# A two-helix minibinder against a pectinesterase inhibitor domain

The target is a pectinesterase inhibitor domain from the poppy subfamily, Papaveroideae: MASQNHLSCAFLMMTTILVLSPNVKAIPAIPAIPDMGPMTPFCKFAEYPALCKSIVKVGSGADSGSFAIQSAIQATMLQAKQTMTTINKLIATTQDNAVKGSLQTCSELYDSAISDLGTSLQNLKDKEREDMRINLSAVMTDFDTCTDSFNEVSVDSPIAKVNQLLYQLSTNCLNLASHLKL

The starting design is a minibinder of 64 residues: MSKRELERRISALEDILKELKRALIKELRSGGPSPSNKEIKQELKDELRDLRFDKFEIREELRE

Folding the sequences together gives this model.
Amino acid sequence: MASQNHLSCAFLMMTTILVLSPNVKAIPAIPAIPDMGPMTPFCKFAEYPALCKSIVKVGSGADSGSFAIQSAIQATMLQAKQTMTTINKLIATTQDNAVKGSLQTCSELYDSAISDLGTSLQNLKDKEREDMRINLSAVMTDFDTCTDSFNEVSVDSPIAKVNQLLYQLSTNCLNLASHLKL
Amino acid sequence: MSKRELERRISALEDILKELKRALIKELRSGGPSPSNKEIKQELKDELRDLRFDKFEIREELRE
Repeated sequence: MASQNHLSCAFLMMTTILVLSPNVKAIPAIPAIPDMGPMTPFCKFAEYPALCKSIVKVGSGADSGSFAIQSAIQATMLQAKQTMTTINKLIATTQDNAVKGSLQTCSELYDSAISDLGTSLQNLKDKEREDMRINLSAVMTDFDTCTDSFNEVSVDSPIAKVNQLLYQLSTNCLNLASHLKL
Repeated sequence: MSKRELERRISALEDILKELKRALIKELRSGGPSPSNKEIKQELKDELRDLRFDKFEIREELRE
């Protein structure tokens, strides 16, 4: 069965095709985008618009909103997978049982978040906006609960910064999904 | 609905979310693999998801 790496590979191939196709007329679309306004007007709906602009690329055609949402979800999923690798390494090396327990709790929450991000991409493809919004809310909850798993035992989180980034990324995903008209 | 009333509703939801998160964390840290513990975790995740979504909807109204 194809793994979550399949989605990351597809994302990279999409980006590569846009960059490595010099004889395709799609090249002028990227350089011809006016610098007079925001890189993507869709990011005005995001609670963290600078973060949104750094992730979301300008799509072409009538589905630019869907491309923005897809890009945001895929970026969140990639970061969550990278962070889960870090969590698992920290579990193996951490001596403090309270910190280790919080990391193990986060590992389970991240597994759920990655699964729900995958489901939300399928919801987007199926034009199931409300199901997508519900699944993205679940993702936000997983990252927020990971933060609280350290707070409940009064220990500092070794992943606090990247976990907060993931919370912000997922919040932006839900903001964008809430302004998509299907 | 006034900004103050919406903020009061968010605060109430945050209190409930805090209690549900605490319960889920307890299950994740000490719960065994039994079917009843798996069911409890899933119910807590579903309630958290739904209440988080309600909080998000109120926050969107405040941003408008």

The site is mostly helical, and the binder meets it with two helices. Helix 1 lies against the target's A98–L109 and D144–V153 segments. Helix 2 runs from the target's E108 and S112, across R133–D144, to the surface around L174 and a loop carrying A46 and E47.

All structures and effects on binding described here are computed by a structure prediction model, and none is measured in the laboratory. Each mutant is made from, and compared with, the best design so far, called the working design. Edits always refer to binder residues.

## Contacts along both helices

The mutant R22→Y, R29→S, R49→K is a much poorer predicted binder than the starting design. In the start, R22 forms a salt bridge with the target's E152, R29 hydrogen-bonds to S102 and the backbone of A98, and R49 lies against I134 and A138. The mutant cannot be placed reliably on the target. Tyrosine lacks the charge for a salt bridge and serine lacks arginine's reach, but the three edits cannot be judged separately.

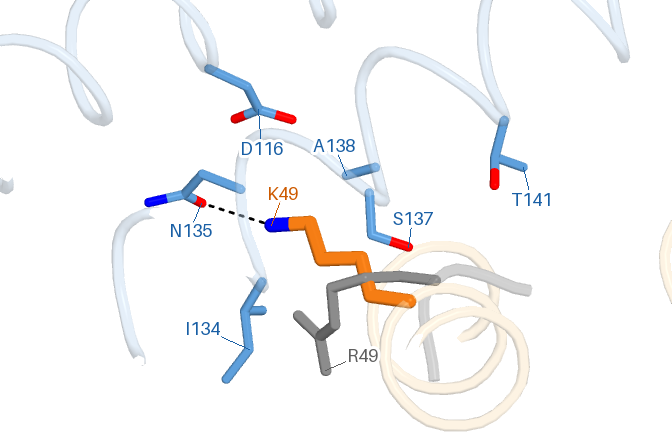
R49→K near the target's I134, S137 and A138, with the old side chain in gray, the new one in orange and target residues in blue. These views use one predicted model apiece and draw its polar contacts as dashes; a bond that most other predictions lack is treated as absent in the text.

With I25→S, F56→N and R63→P, predicted affinity decreases sharply and the binding mode becomes uncertain. I25 had rested on the target's T145, D148 and S149, and F56 on L174, N175 and S178, so two hydrophobic contacts give way to smaller polar groups. Proline also cannot supply the hydrogen bonds that R63 made to the target's backbone at F45 and A46.

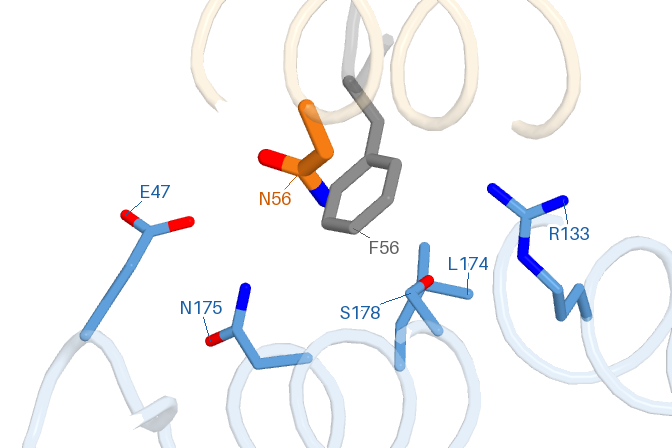
F56→N laid onto the earlier pose, near the target's L174, N175 and S178.

The pair L48→I and F53→G gives a far poorer predicted binder. I48 still touches the target's T141, as leucine did. F53 had covered R133, I134 and S137, whereas glycine only grazes S137. The binder shifts, losing the K45 hydrogen bond to the target's S112 and bringing its E57 near the like-charged E130. Removal of the aromatic ring is the likelier cause, although it is not tested alone.

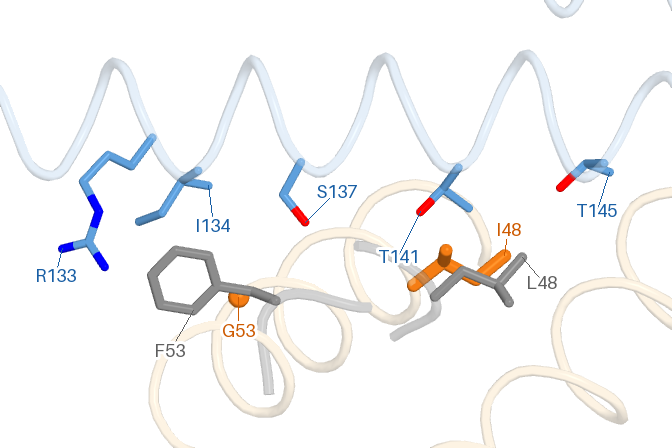
F53→G and L48→I, with the target's R133, I134, S137 and T141.

Predicted affinity decreases steeply for K45→Q with E60→D, and no dependable complex emerges. K45 had donated a hydrogen bond to the target's S112, while E60 bonded to N175 despite lying near the acidic E47. Both replacements are shorter and may fail to reach these partners. Aspartate also keeps the negative charge and is less favorable in a helix.

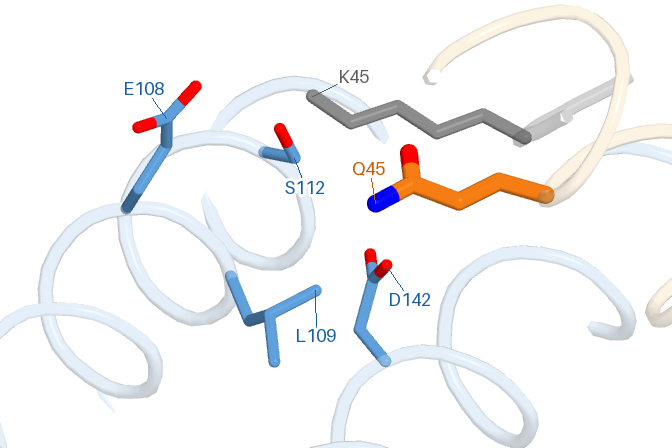
K45→Q laid onto the earlier pose, near the target's E108, L109 and S112.

## Helix 2 and the surface from R133 to L174

The mutant R52→Q, K55→T, F56→H is a better predicted binder. R52 had formed a salt bridge with the target's D144. Q52 instead lies against M140 and T141, and the binder's K21 adds close contact with D144 to its existing salt bridge. H56 keeps a ring against the target's L174, position 55 makes no lasting contact before or after, and the R59 salt bridge to the target's E47 disappears.

A neutral residue at 52 may suit the uncharged M140 and T141 while leaving D144 to K21, though no single edit can be credited. All three are carried forward in the new working design.

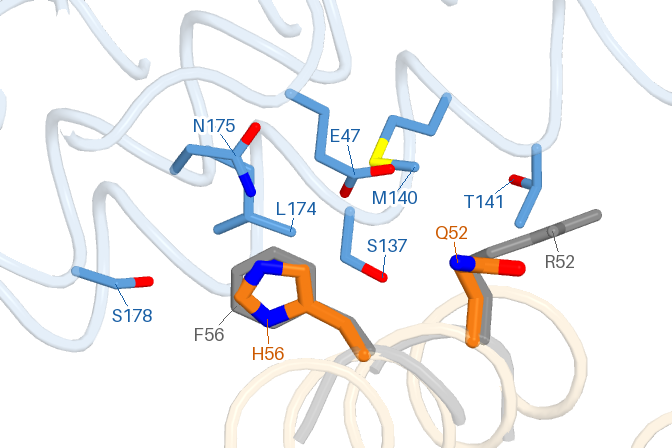
F56→H and R52→Q, with the target's M140, T141, L174 and S178.

Adding L24→I and F53→W yields a much poorer predicted binder whose position on the target is unresolved. L24 had only brushed the target's L109 and T145, while F53 sat closely against R133, I134 and S137. Tryptophan may be too bulky for that space, and the β-branched isoleucine may also disturb helix 1.

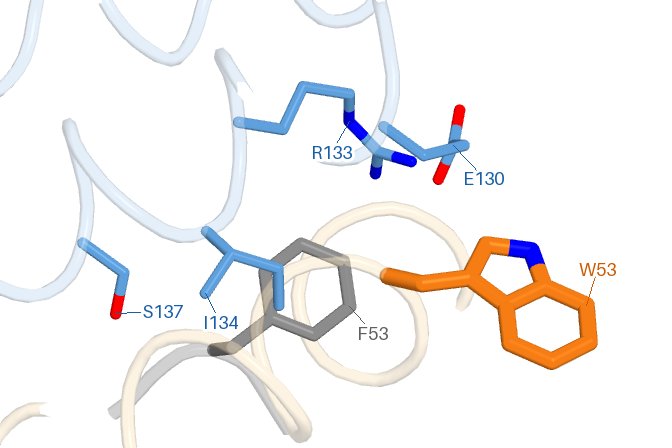
F53→W laid onto the earlier pose, near the target's R133, I134 and S137.

For I25→P, Q52→S and H56→N, predicted affinity decreases greatly, again without a trustworthy pose. Proline lacks the amide hydrogen needed within a helix, so it probably distorts helix 1 where I25 met the target's T145, D148 and S149. The other edits shrink the side chains that had reached M140, T141 and L174.

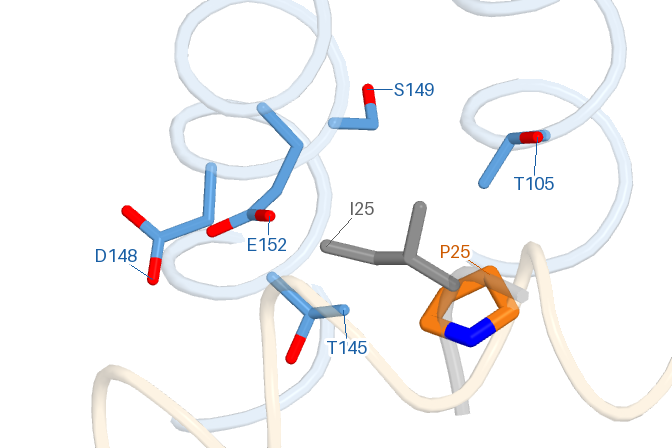
I25→P laid onto the earlier pose, near the target's T145, D148 and S149.

## The center of the site, around T141 and T145

The combination K21→N, L48→H and F53→D is a far poorer predicted binder and has no well-defined docking position. Asparagine cannot replace the K21 salt bridges to the target's D144 and D148. Histidine brings a polar ring to where L48 met T141, and aspartate puts a charge where F53 covered the hydrophobic I134. Any of these could be costly.

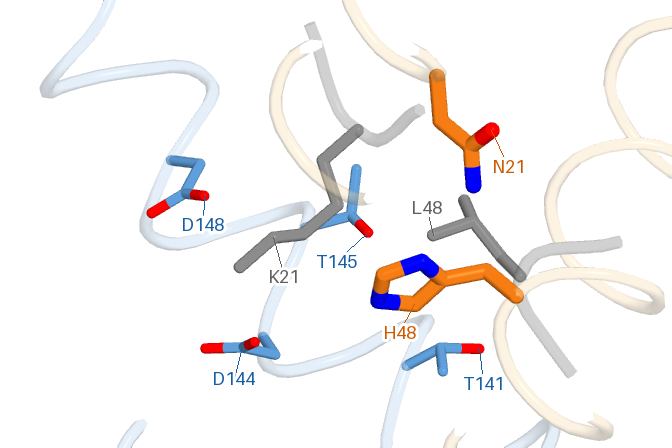
K21→N and L48→H laid onto the earlier pose, with the target's T141, D144 and D148.

A large decrease in predicted affinity follows I25→Q with R49→F, and the complex is no longer modelled with confidence. Glutamine puts an amide where isoleucine offered a hydrocarbon surface to the target's T145 and its neighbors. R49 had lain along I134 and A138, and a rigid ring may not follow the path of that flexible chain, despite being hydrophobic.

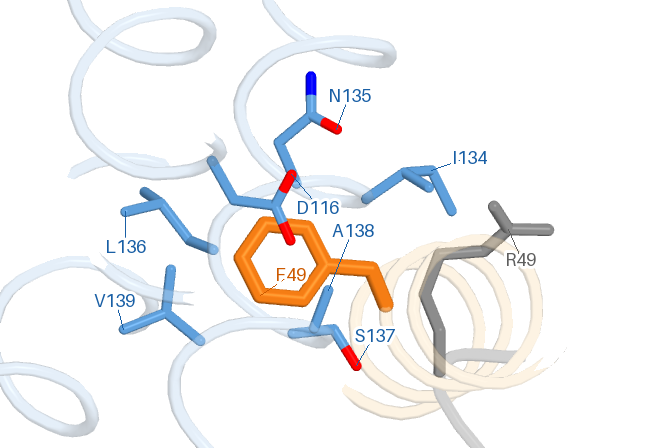
R49→F laid onto the earlier pose, near the target's I134, S137 and A138.

Combining I25→Q with L48→H and F53→Y also produces a much poorer predicted binder that cannot be docked reliably. The contacts with the target's T145, T141 and I134 all acquire polar groups, which are costly to bury without hydrogen-bond partners. Tyrosine adds only a hydroxyl to F53, but in this company its own effect is unknown.

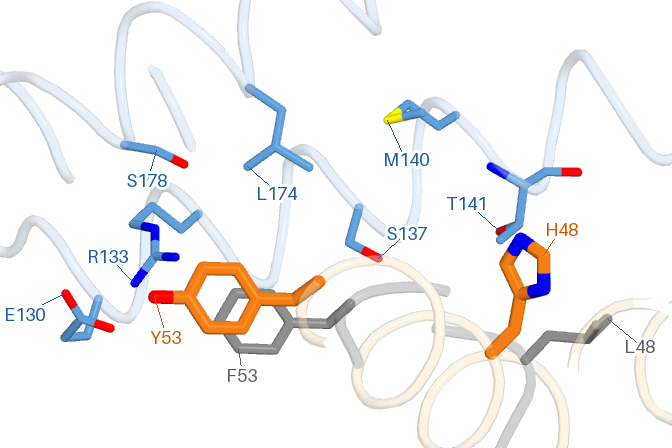
F53→Y and L48→H laid onto the earlier pose, with the target's R133, S137 and T141.

## The rim and positions outside the interface

With S11→K and R63→K, predicted affinity decreases markedly. Position 11 has no persistent target contact in either form. R63 had touched the target's E47 and hydrogen-bonded to the backbone of F45, whereas K63 forms a salt bridge with E47. Farther away, the binder's K21 sits less closely against D144 and D148, and the R49 backbone loses its hydrogen bond to S137. Arginine may hold the loop in a way lysine cannot, but these changes only partly explain so large a decrease.

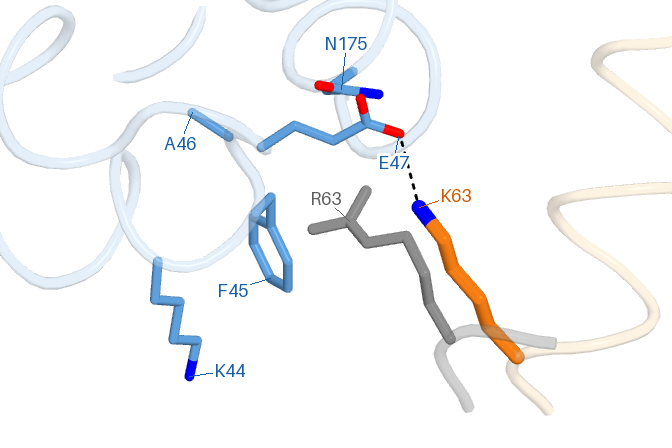
R63→K beside the target's F45, A46 and E47.

The mutant K21→N, L28→H, R63→H is a far poorer predicted binder, with an uncertain pose. It removes the positive charge facing the target's D144 and D148 and shortens the side chain that reached the backbone of F45. It also replaces L28, which lay on T105, E108 and L109, with a polar ring that is probably less suited to that partly hydrophobic patch.

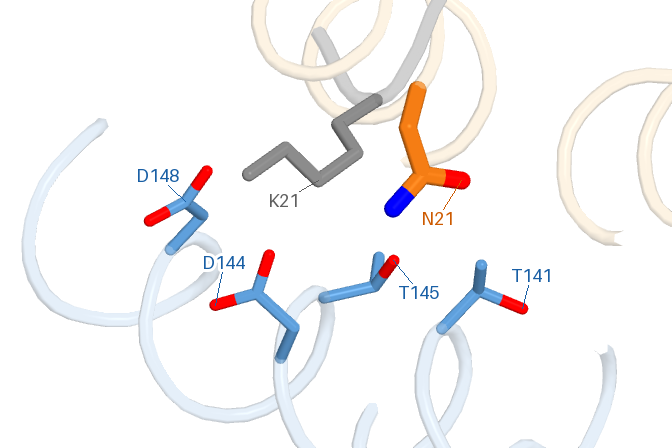
K21→N laid onto the earlier pose, near the target's D144, T145 and D148.

Predicted affinity increases with L17→M and E43→T. Neither position is in regular contact with the target, before or after. The binder's Q52 gains contact with the target's S137, while the backbones of R49 and F53 lose their hydrogen bonds to it. A small adjustment of the binder's helices is possible, but the contacts do not explain the gain. Both edits join the working design.

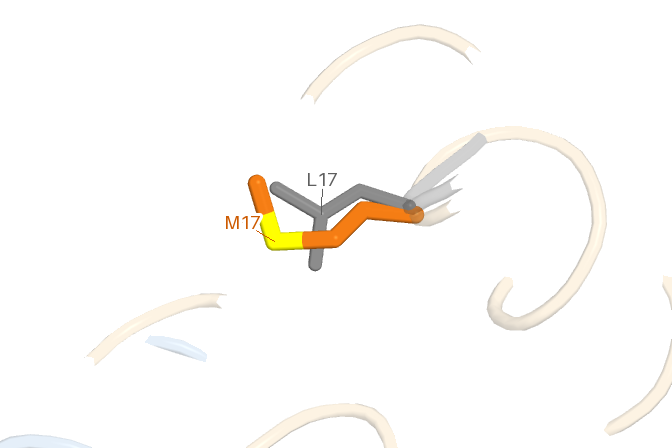
L17→M, with no target residue close enough to be drawn.

## Helix 1 and the surface from A98 to V153

The exchanges K21→R and R29→K together make a much poorer predicted binder. R21 pairs with the target's D142, where K21 had paired with D144 and D148. K29 has no lasting contact, whereas R29 reached A98, G101, S102 and V153. Both charges are preserved, yet helix 1 appears to sit differently in this model, and one model cannot show that the substitutions force it to.

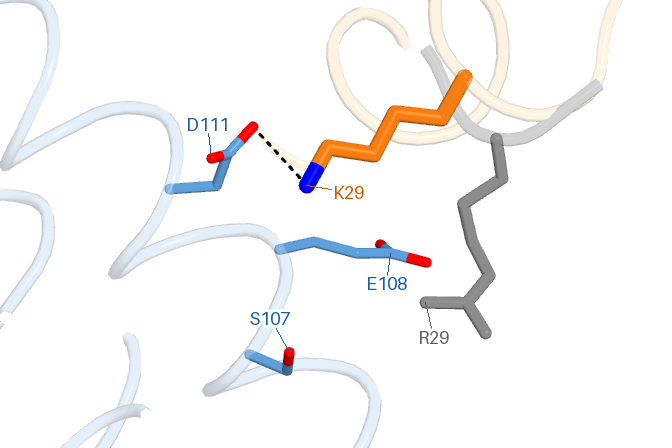
R29→K, with the old binder laid onto the new pose, near the target's S107, E108 and D111.

When K21→R and R29→K are joined by R63→K, predicted affinity again decreases sharply relative to the working design. No reliable pose is found, so the fate of the contacts with the target's D144, D148, S102 and F45 cannot be read. The result is consistent with a preference for arginine at 63, but does not isolate it.

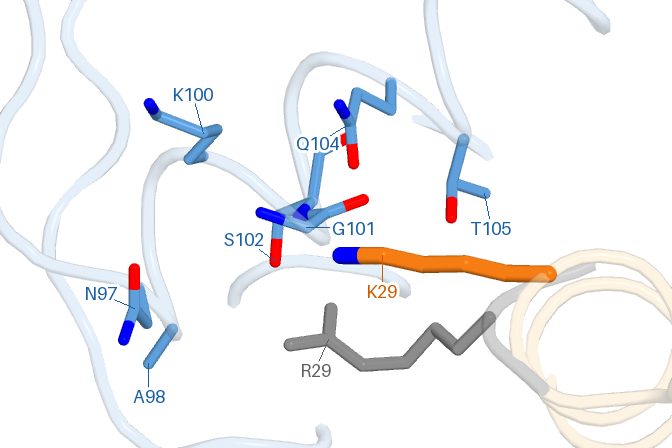
R29→K laid onto the earlier pose, near the target's A98, G101 and S102.

R9→K with K21→R leaves predicted affinity essentially unchanged. Position 9 stays clear of the target. R21 lies against the target's D144, T145 and D148 as lysine did, with a salt bridge to D148 but no longer to D144, and the binder's R29 loses contact with V153. The acidic patch thus seems able to accept either long, positive side chain. The edits are not kept.

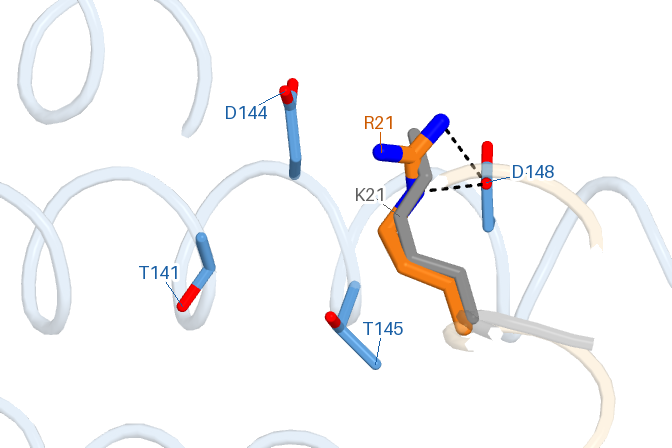
K21→R against the target's D144, T145 and D148.

The mutant R9→K, K21→R, R29→K is about as good a predicted binder as the working design, which stays as it is. R21 again pairs with the target's D148, as does the binder's K18. K29 gives up arginine's contacts with A98, G101 and V153, but keeps the hydrogen bond to S102 and adds one to the backbone of S149.

Lysine can therefore serve at 29. Only R9→K, away from the interface, separates this mutant from the much poorer K21→R, R29→K pair. The contacts do not explain why that matters, so the earlier result is weak evidence against either exchange.

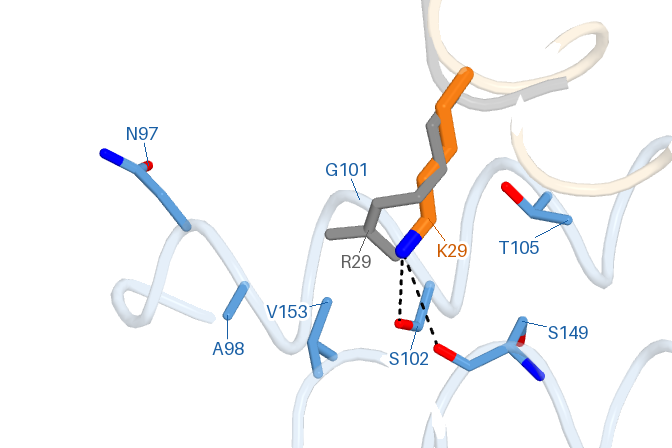
R29→K among the target's A98, G101, S102 and S149.

With I25→L, L28→T and E57→H, predicted affinity decreases strongly and the binder has no convincing placement. Leucine keeps the hydrophobic character at 25 but alters the shape presented to the target's T145 and S149. Threonine offers less surface than L28 did to T105 and L109, and histidine cannot replace the E57 salt bridge to R133. Their separate contributions are unknown.

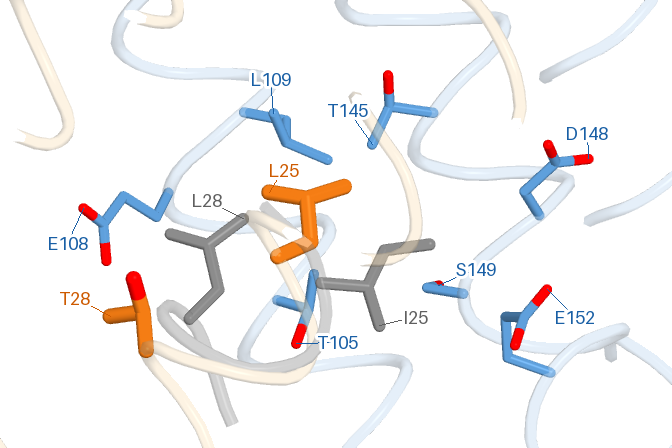
I25→L and L28→T laid onto the earlier pose, with the target's T105, L109, T145 and S149.

## The complete interface

The best design overall carries L17→M, E43→T, R52→Q, K55→T and F56→H. It is a better predicted binder than the start, and its interface is modelled with confidence.

Its sequence is: MSKRELERRISALEDIMKELKRALIKELRSGGPSPSNKEIKQTLKDELRDLQFDTHEIREELRE

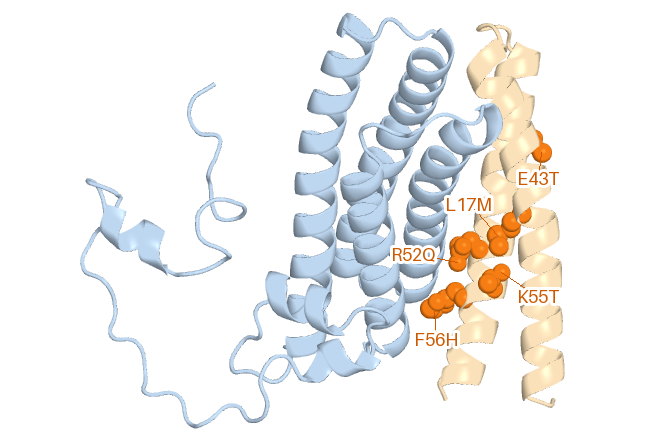
The final complex, with the target in pale blue, the binder in pale orange and the side chains that differ from the start as orange spheres.

## What the target wants from a binder

The predictions favor a hydrophobic center: the binder's I25 against the target's T145 and S149, L28 against T105 and L109, L48 against T141, and F53 against R133 and I134. Every mutant altering one of these is a much poorer predicted binder, although each carries several edits, so the evidence is collective.

Around that center, they favor long polar or charged side chains. Binder position 21 needs a positive group, lysine or arginine, for the target's D144 and D148. Position 29 needs a long hydrogen-bond donor for S102, with arginine the safer choice. The best design also keeps salt bridges from its R22, K41 and E57 to the target's E152, E108 and R133. Its K45 bonds to S112, R49 lies along I134 and A138, E60 bonds to N175 and H179, and R63 reaches the backbone of F45.

The favored combination on helix 2 includes a neutral Q52 over the target's S137, M140 and T141, and H56, which touches L174 and hydrogen-bonds to S178. Salt bridges from binder positions 52 and 59 appear dispensable.

The predictions argue against proline in the helices, polar or resized side chains in the center, loss of the charge at 21, and shortening of the residues that reach the rim of the site.